A tyrosine sits amid the helices of the site on our target, a YecA family protein from a Gammaproteobacteria bacterium, with nonpolar and acidic side chains around it. Facing it is a 67-residue minibinder. Every structure and outcome here comes from computation, not from experiment.

Target sequence: MQNFEQLDEMLIATGAGFRASECHGFLCALVCGNGQVQEEKIREYFLLDSDEIVNPDECFNQLKVLAEDIEAKMYSSDLDLELLLADEDDALAERSRSLAEWCQGFMSGLGLSGVKDEQIPAESQELIGDFYKIANLDAHDEGNKEDSEQGKDFALMELIEYVRMGTIYIFEDLQGNPENCQPEVLH

Starting binder: MFFDEEIFKLLARGYREKRRHGNLQAFIEFMREEGFDLTEEEAEEALEEFERLILEYFEYVRRRFFR

Computed backbone of the complex, before any changes:
Amino acid sequence: MQNFEQLDEMLIATGAGFRASECHGFLCALVCGNGQVQEEKIREYFLLDSDEIVNPDECFNQLKVLAEDIEAKMYSSDLDLELLLADEDDALAERSRSLAEWCQGFMSGLGLSGVKDEQIPAESQELIGDFYKIANLDAHDEGNKEDSEQGKDFALMELIEYVRMGTIYIFEDLQGNPENCQPEVLH
Amino acid sequence: MFFDEEIFKLLARGYREKRRHGNLQAFIEFMREEGFDLTEEEAEEALEEFERLILEYFEYVRRRFFR
């Protein structure tokens, strides 16, 4: 599952209270923190308290497919993870919102992963702090009006790439360094 | 981009191998398979420069958007 529109339409159709970019960010954070997505964490965060979701098994299956794709791309040597965001042809505000939603999901997923702050190396802590700022962006904090639409588009594309590369870096920091492994390994 | 994209991806792959296996020799062996015969000193210098460039990239963007 690589298509933002297909997943987002399915989530809307099922009555889910969450959107596609939030799901992607959340699952990416679980892979960063745990090295994989544990299925019960999908149910715990998205499905447990949502009695009104139509076809929850289908929603769950689609999120599992998305998780498998994320895992494959995170472990790939090709650095080919792509953020699941609103299309380039969509309005700038919608694209920006999808990035903020992605970061919101990432923060929630990292929290659910159980990774402790003291286990996170300094540069990854800086990156996570920046993701937190993106997740909490207020539209008026972008209020410098001198930039053209092209200038704002380039800035958003730079920020998307920052989050993409930052996510890959965080993954390698947490899973690629045995000394920073989850406490469950060292109990 | 600060590097040719292909060289950057190659170094990133090698860096990953070094971190996952916990030793410099893994990076050297990876690079040899890719056609680069590095001494231990050359490998250390390449990895240090690669990490510096990644961190400089993050700082460059951070200064523009978050500071």

That tyrosine is the target's Y162. The binder's third helix lies across it, while its first helix reaches toward the target's E172 and the loop from S76 to L79. Residues numbered up to 67 are always the binder's here, and higher numbers the target's.

True or false: R62Y+F65W weakens binding. True; predicted binding is far weaker, so we keep the starting design. In the third helix, R62 forms salt bridges with the target's E123, E126 and D130 and a hydrogen bond with Y162, while F65 rests on A155, E158 and L159. The variant cannot be placed reliably. Removing a positive charge from that acidic cluster is a plausible cause, though the bulkier tryptophan may contribute.

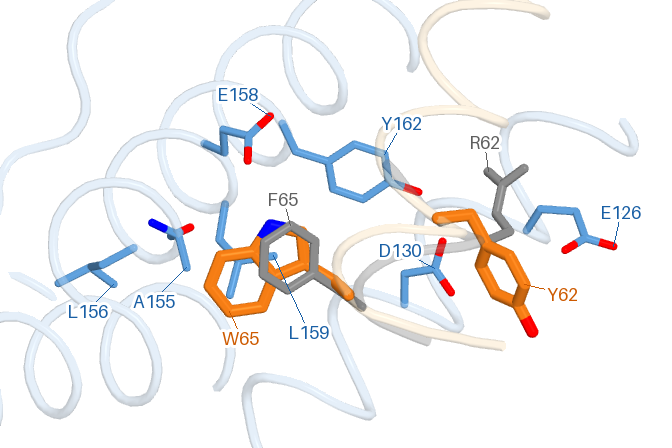
R62Y+F65W laid onto the earlier pose, with old side chains gray, new ones orange and target residues, including E126, D130, E158 and Y162, blue. These views use one predicted model apiece and draw its polar contacts as dashes; some don't hold up in repeat predictions, and the text doesn't count them.

Does V61I leave binding better or worse? Neither; the prediction is about equal, and valine stays. Both side chains touch the target's Y162 from the third helix, so the extra carbon finds no new partner, and nearby F65 loses its contact with E158.

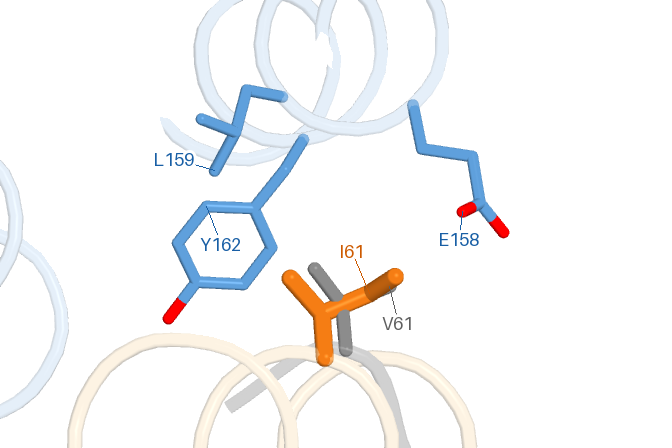
V61I beside the target's E158, L159 and Y162.

What is your call on F66Y: keep, cut, or indifferent? Cut; predicted binding worsens. Near the end of the third helix, F66 lies against the target's I134, L159 and Y162, along with D130 and K133. Tyrosine yields no dependable pose, which suggests that its added hydroxyl is hard to accommodate in this partly nonpolar spot.

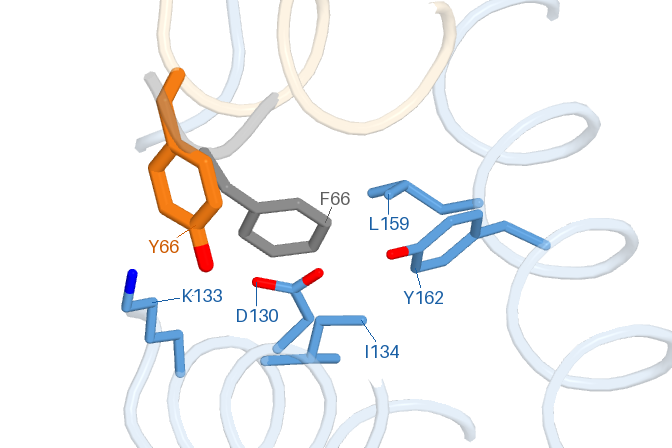
F66Y among the target's D130, K133, I134, L159 and Y162.

What is the net effect of A12L+F65W? Essentially none is predicted, and neither substitution is kept. In the first helix, A12 only grazes the target's L79, whereas leucine reaches L79, I168 and Y169. W65 still covers A155 and L159 and hydrogen-bonds to E158. Elsewhere, one hydrogen bond to the target's backbone appears and another goes. Added contact, then, need not mean a better design.

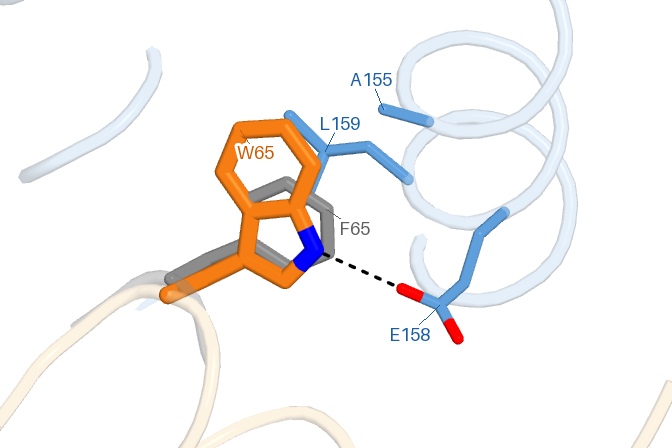
F65W with the target's A155, E158 and L159.

Does F58S+F65Y affect binding? It seems to: modelled binding improves, and this becomes the best design so far. The third helix gives up the broad contact of F58 with the target's E123, L127, Y162, M165, G166 and Y169, and serine instead hydrogen-bonds to D130 and Y162. Y65 preserves the old ring's packing and adds a hydrogen bond to E158. The binder also shifts, pairing its E5 with the target's R164. The polar contacts may offset the lost packing, but we cannot credit either substitution alone.

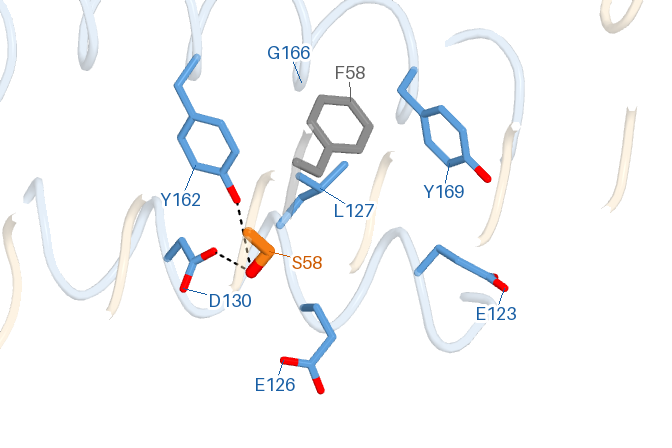
F58S near the target's L127, D130, Y162 and Y169.

Does the E17R+F66L variant gain or lose affinity? It gains predicted affinity, and both substitutions carry forward. Position 17, in the first helix, has no lasting target contact before or after. L66 touches D130, K133 and I134, just as phenylalanine does in the preceding design. Elsewhere, Y57 gains a hydrogen bond to the backbone of Y162, and R64 loses its salt bridge to E158. These contacts do not clearly explain the gain.

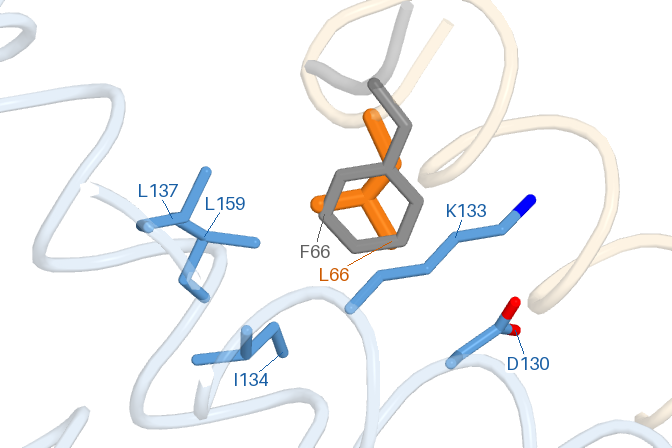
F66L beside the target's D130, K133 and I134.

True or false: K9V+L66D makes a weaker binder. True, and by a wide predicted margin, so the pair is dropped. From the first helix, K9 hydrogen-bonds to the target's backbone at D78 and L79, which a valine side chain cannot do. Aspartate at 66 would put a negative charge beside D130 and the nonpolar I134. Either could explain why no reliable pose emerges.

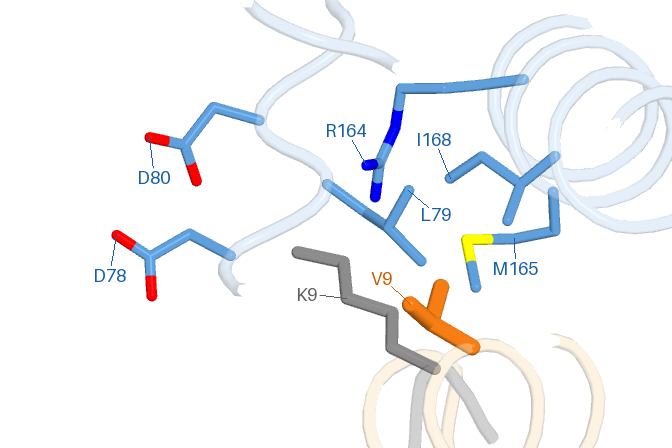
K9V laid onto the earlier pose, near the target's D78, L79 and R164.

Is binding better or worse with E5Q+A12D? Much worse in the model, with no trustworthy pose, so we discard it. Both positions are in the first helix. E5 sits near the target's E161, touches M165 and forms a salt bridge with R164 that neutral glutamine would forfeit. A12 now rests against E172, where an aspartate would probably be repelled.

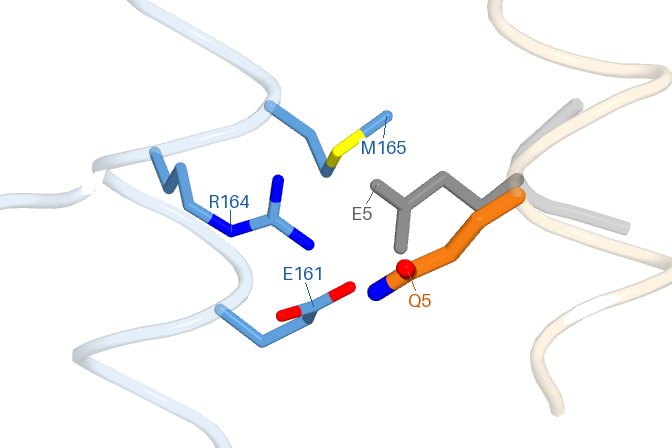
E5Q laid onto the earlier pose, with the target's E161, R164 and M165.

Keep, cut, or indifferent: where does F8A+R62L belong? Cut; computed binding falls sharply, and the binder's placement becomes uncertain. Alanine removes the first-helix ring that lies on the target's M165 and Y169, and leucine removes the charge that pairs with E126 and D130. Both helices presumably lose a hold, in shares we cannot separate.

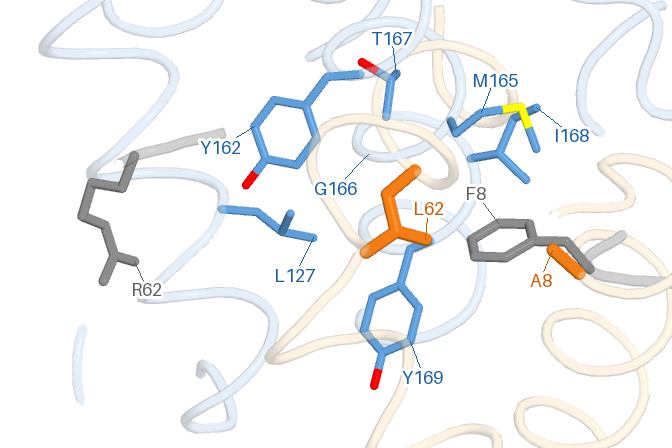
F8A+R62L laid onto the earlier pose, near the target's L127, Y162, M165 and Y169.

What does R16Q+Y65R do to binding overall? It brings a large predicted loss and is set aside. In the first helix, R16 touches the target's Q175 and forms a salt bridge with E172, which glutamine cannot reproduce. Arginine at 65 could in principle pair with E158, but may replace the ring poorly against A155 and L159. Without a credible pose, that remains conjecture.

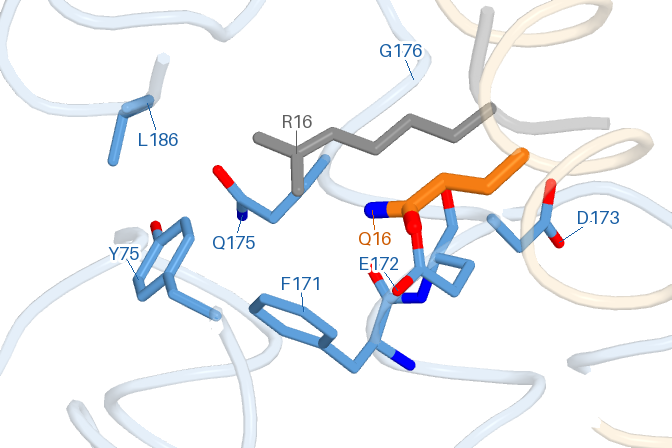
R16Q laid onto the earlier pose, near the target's Y75, E172 and Q175.

Does R16L make a difference to binding? It seems to: predicted binding improves, giving a new best design so far. Leucine surrenders the salt bridge but still lies against the target's E172, and now against S77 too. The binder shifts, so that K9 pairs with E161, A12 meets L79 and R13 meets D78, while E5 parts from R164. A compact nonpolar side chain may let the first helix settle better along the target's loop.

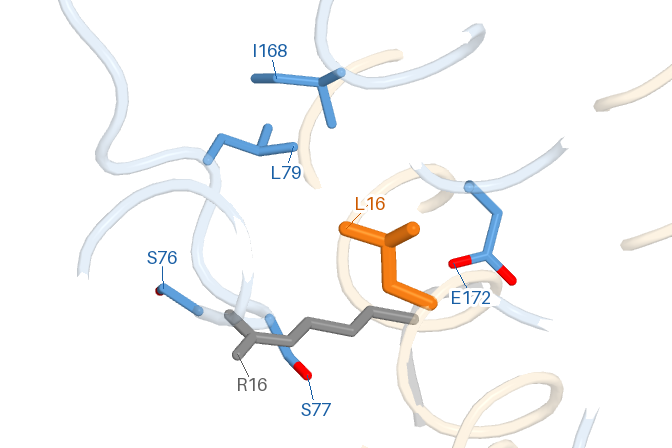
R16L with the old binder laid onto the new pose, beside the target's S77, L79 and E172.

Is affinity gained or lost with R20F+Y57Q? Lost, heavily so in the prediction, and neither is kept. In the first helix, R20 leans on the target's Y75 and hydrogen-bonds to its backbone; in the third, Y57 does the same with Y162. Neither replacement holds a steady contact, and the binder moves, taking F8 off M165. Either lost attachment could be responsible.

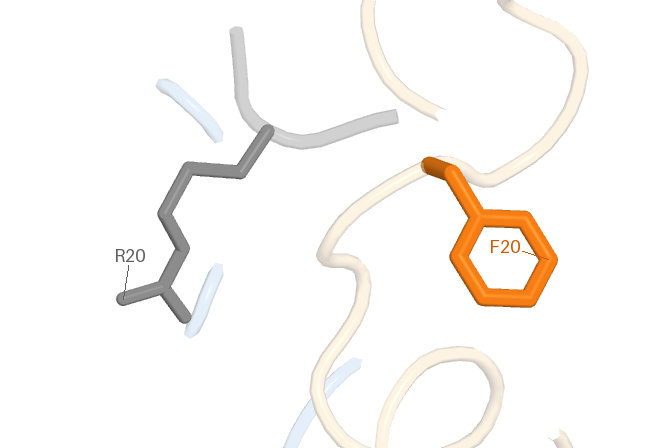
R20F with the old binder laid onto the new pose and no target residue near enough to draw.

True or false: H21Q+S58F weakens the binder's hold. False; it is predicted to bind more strongly, and we adopt both. Position 21, in the first helix, makes no steady contact either way. The restored F58 spreads over the target's E123, L127, Y162, M165, G166 and Y169, and R62 regains its hydrogen bond to Y162. That packing is a plausible explanation, though it is not tested alone. Notice that serine's earlier success, in company with F65Y, never establishes that serine itself helps.

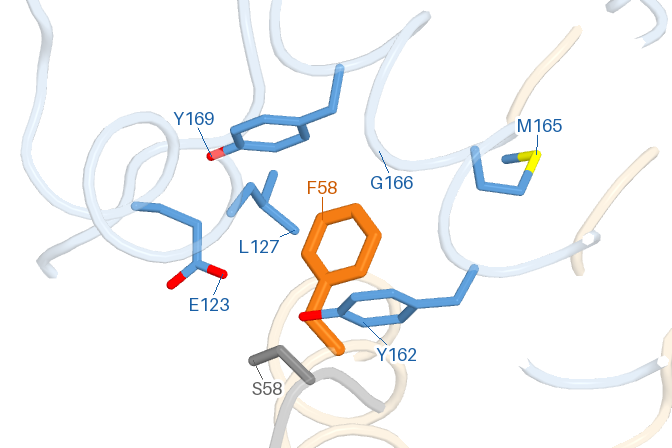
S58F among the target's E123, L127, Y162, M165, G166 and Y169.

Does F58L+L66F bind better or worse than the best design so far? Far worse, by prediction, so it is dropped. L58 reaches only L127 and Y162 of the target surface that phenylalanine covers. F66 has much the same neighbours as leucine but lacks its backbone hydrogen bond with K133, and Y57 comes away from Y162. Reduced coverage at 58 may matter, alongside the extra bulk at 66.

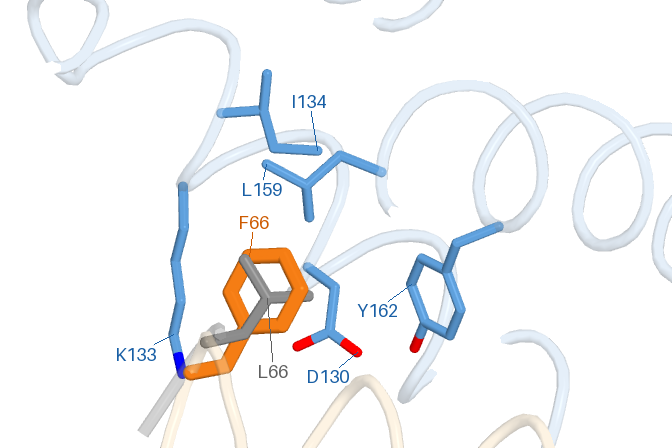
L66F with the target's D130, K133, I134, L159 and Y162.

Would you keep R19M+F50I, cut it, or be indifferent? Cut it; modelled binding is much weaker. In the first helix, R19 holds the target's E172 through a salt bridge and a backbone hydrogen bond, whereas methionine merely lies against Y169, E172 and D173. K9 also loses its pairing with E161. Position 50, in the third helix, has no steady target contact in either form, but could affect the binder's own fold.

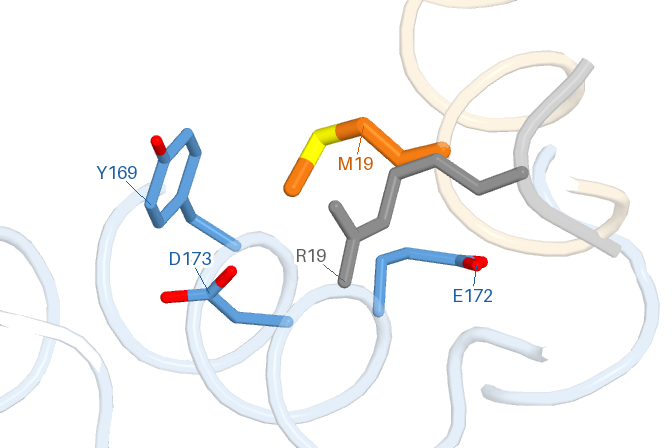
R19M with the old binder laid onto the new pose, beside the target's Y169, E172 and D173.

What is the net result of R13K+R62P? A large loss in computed binding, so neither stays. In the first helix, K13 still touches the target's D78 and L79 but lacks arginine's salt bridge to D78. P62 touches D130 and Y162 without any of arginine's salt bridges or its hydrogen bond. Proline may also distort the third helix, consistent with L55 leaving E123 and Y57 leaving Y162.

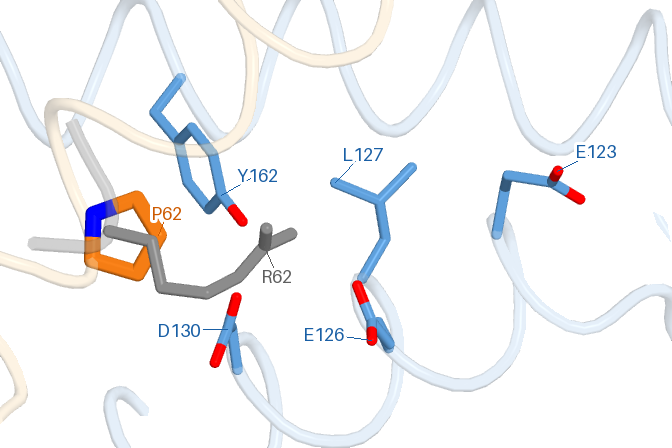
R62P near the target's E123, E126, D130 and Y162.

Does R20K+F58M alter binding? It seems to: predicted binding weakens greatly, and we pass it over. Lysine retains the salt bridge that R20 now makes with the target's E172, but loses the packing and backbone hydrogen bond at Y75. Methionine at 58, like leucine, reaches only L127 and Y162. Preserving charge and nonpolar character is apparently not enough when the shapes change.

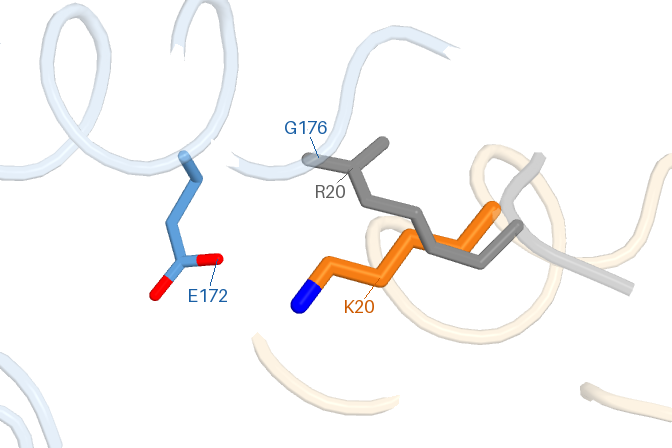
R20K with the old binder laid onto the new pose, near the target's E172 and G176.

Does the R20A variant gain or lose affinity? It loses a great deal of predicted affinity, so arginine stays. Alanine holds neither Y75 nor E172 of the target, and the binder's R17 also loses the polar contacts it has by now formed with S77 and D78. This lone substitution isolates position 20. Together with the phenylalanine and lysine designs, it suggests that arginine's reach to Y75 helps seat the first helix.

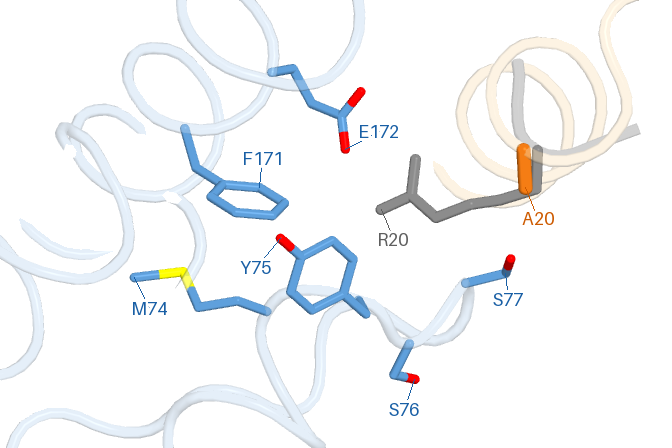
R20A near the target's Y75, S76, S77 and E172.

The best design overall is therefore the one made by H21Q+S58F, and it is predicted to bind far better than the start. With position 58 back at phenylalanine, it carries R16L+E17R+H21Q+F65Y+F66L.

Final binder: MFFDEEIFKLLARGYLRKRRQGNLQAFIEFMREEGFDLTEEEAEEALEEFERLILEYFEYVRRRYLR

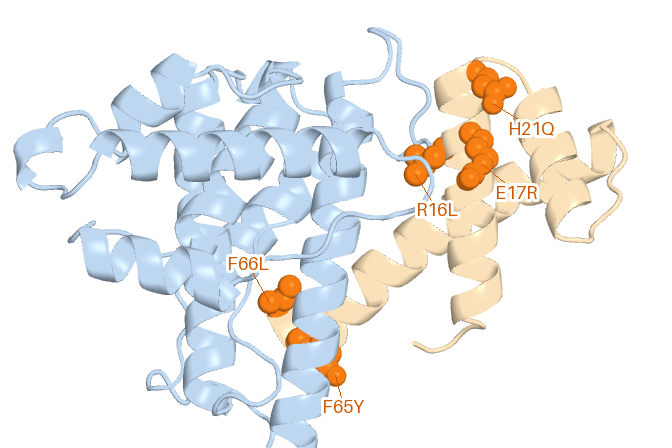
The whole final complex, with the target pale blue, the binder pale orange and side chains that differ from the start as orange spheres.

So what does this target want? On the binder's third helix, the predictions favor phenylalanine at 58 covering the surface around the target's Y162, and arginine at 62 facing E123, E126 and D130. They also favor tyrosine at 57 against Y162, tyrosine at 65 to pack while hydrogen-bonding to E158, and leucine at 66 beside I134 and L159. On the first helix, the clearest preferences are leucine at 16 and arginine at 20, each tested alone. Paired substitutions lend less certain support to a ring at 8 against M165, and to positive side chains at 9, 13 and 19, facing E161, D78 and E172 respectively.

The predictions argue against aspartate at 12 or 66 near the target's own acids, tyrosine at 66, leucine or methionine at 58, and replacing arginine at 20 or 62. Overall, they favor well-fitted nonpolar side chains at the centre, flanked by long positive ones that reach the target's acids and backbone.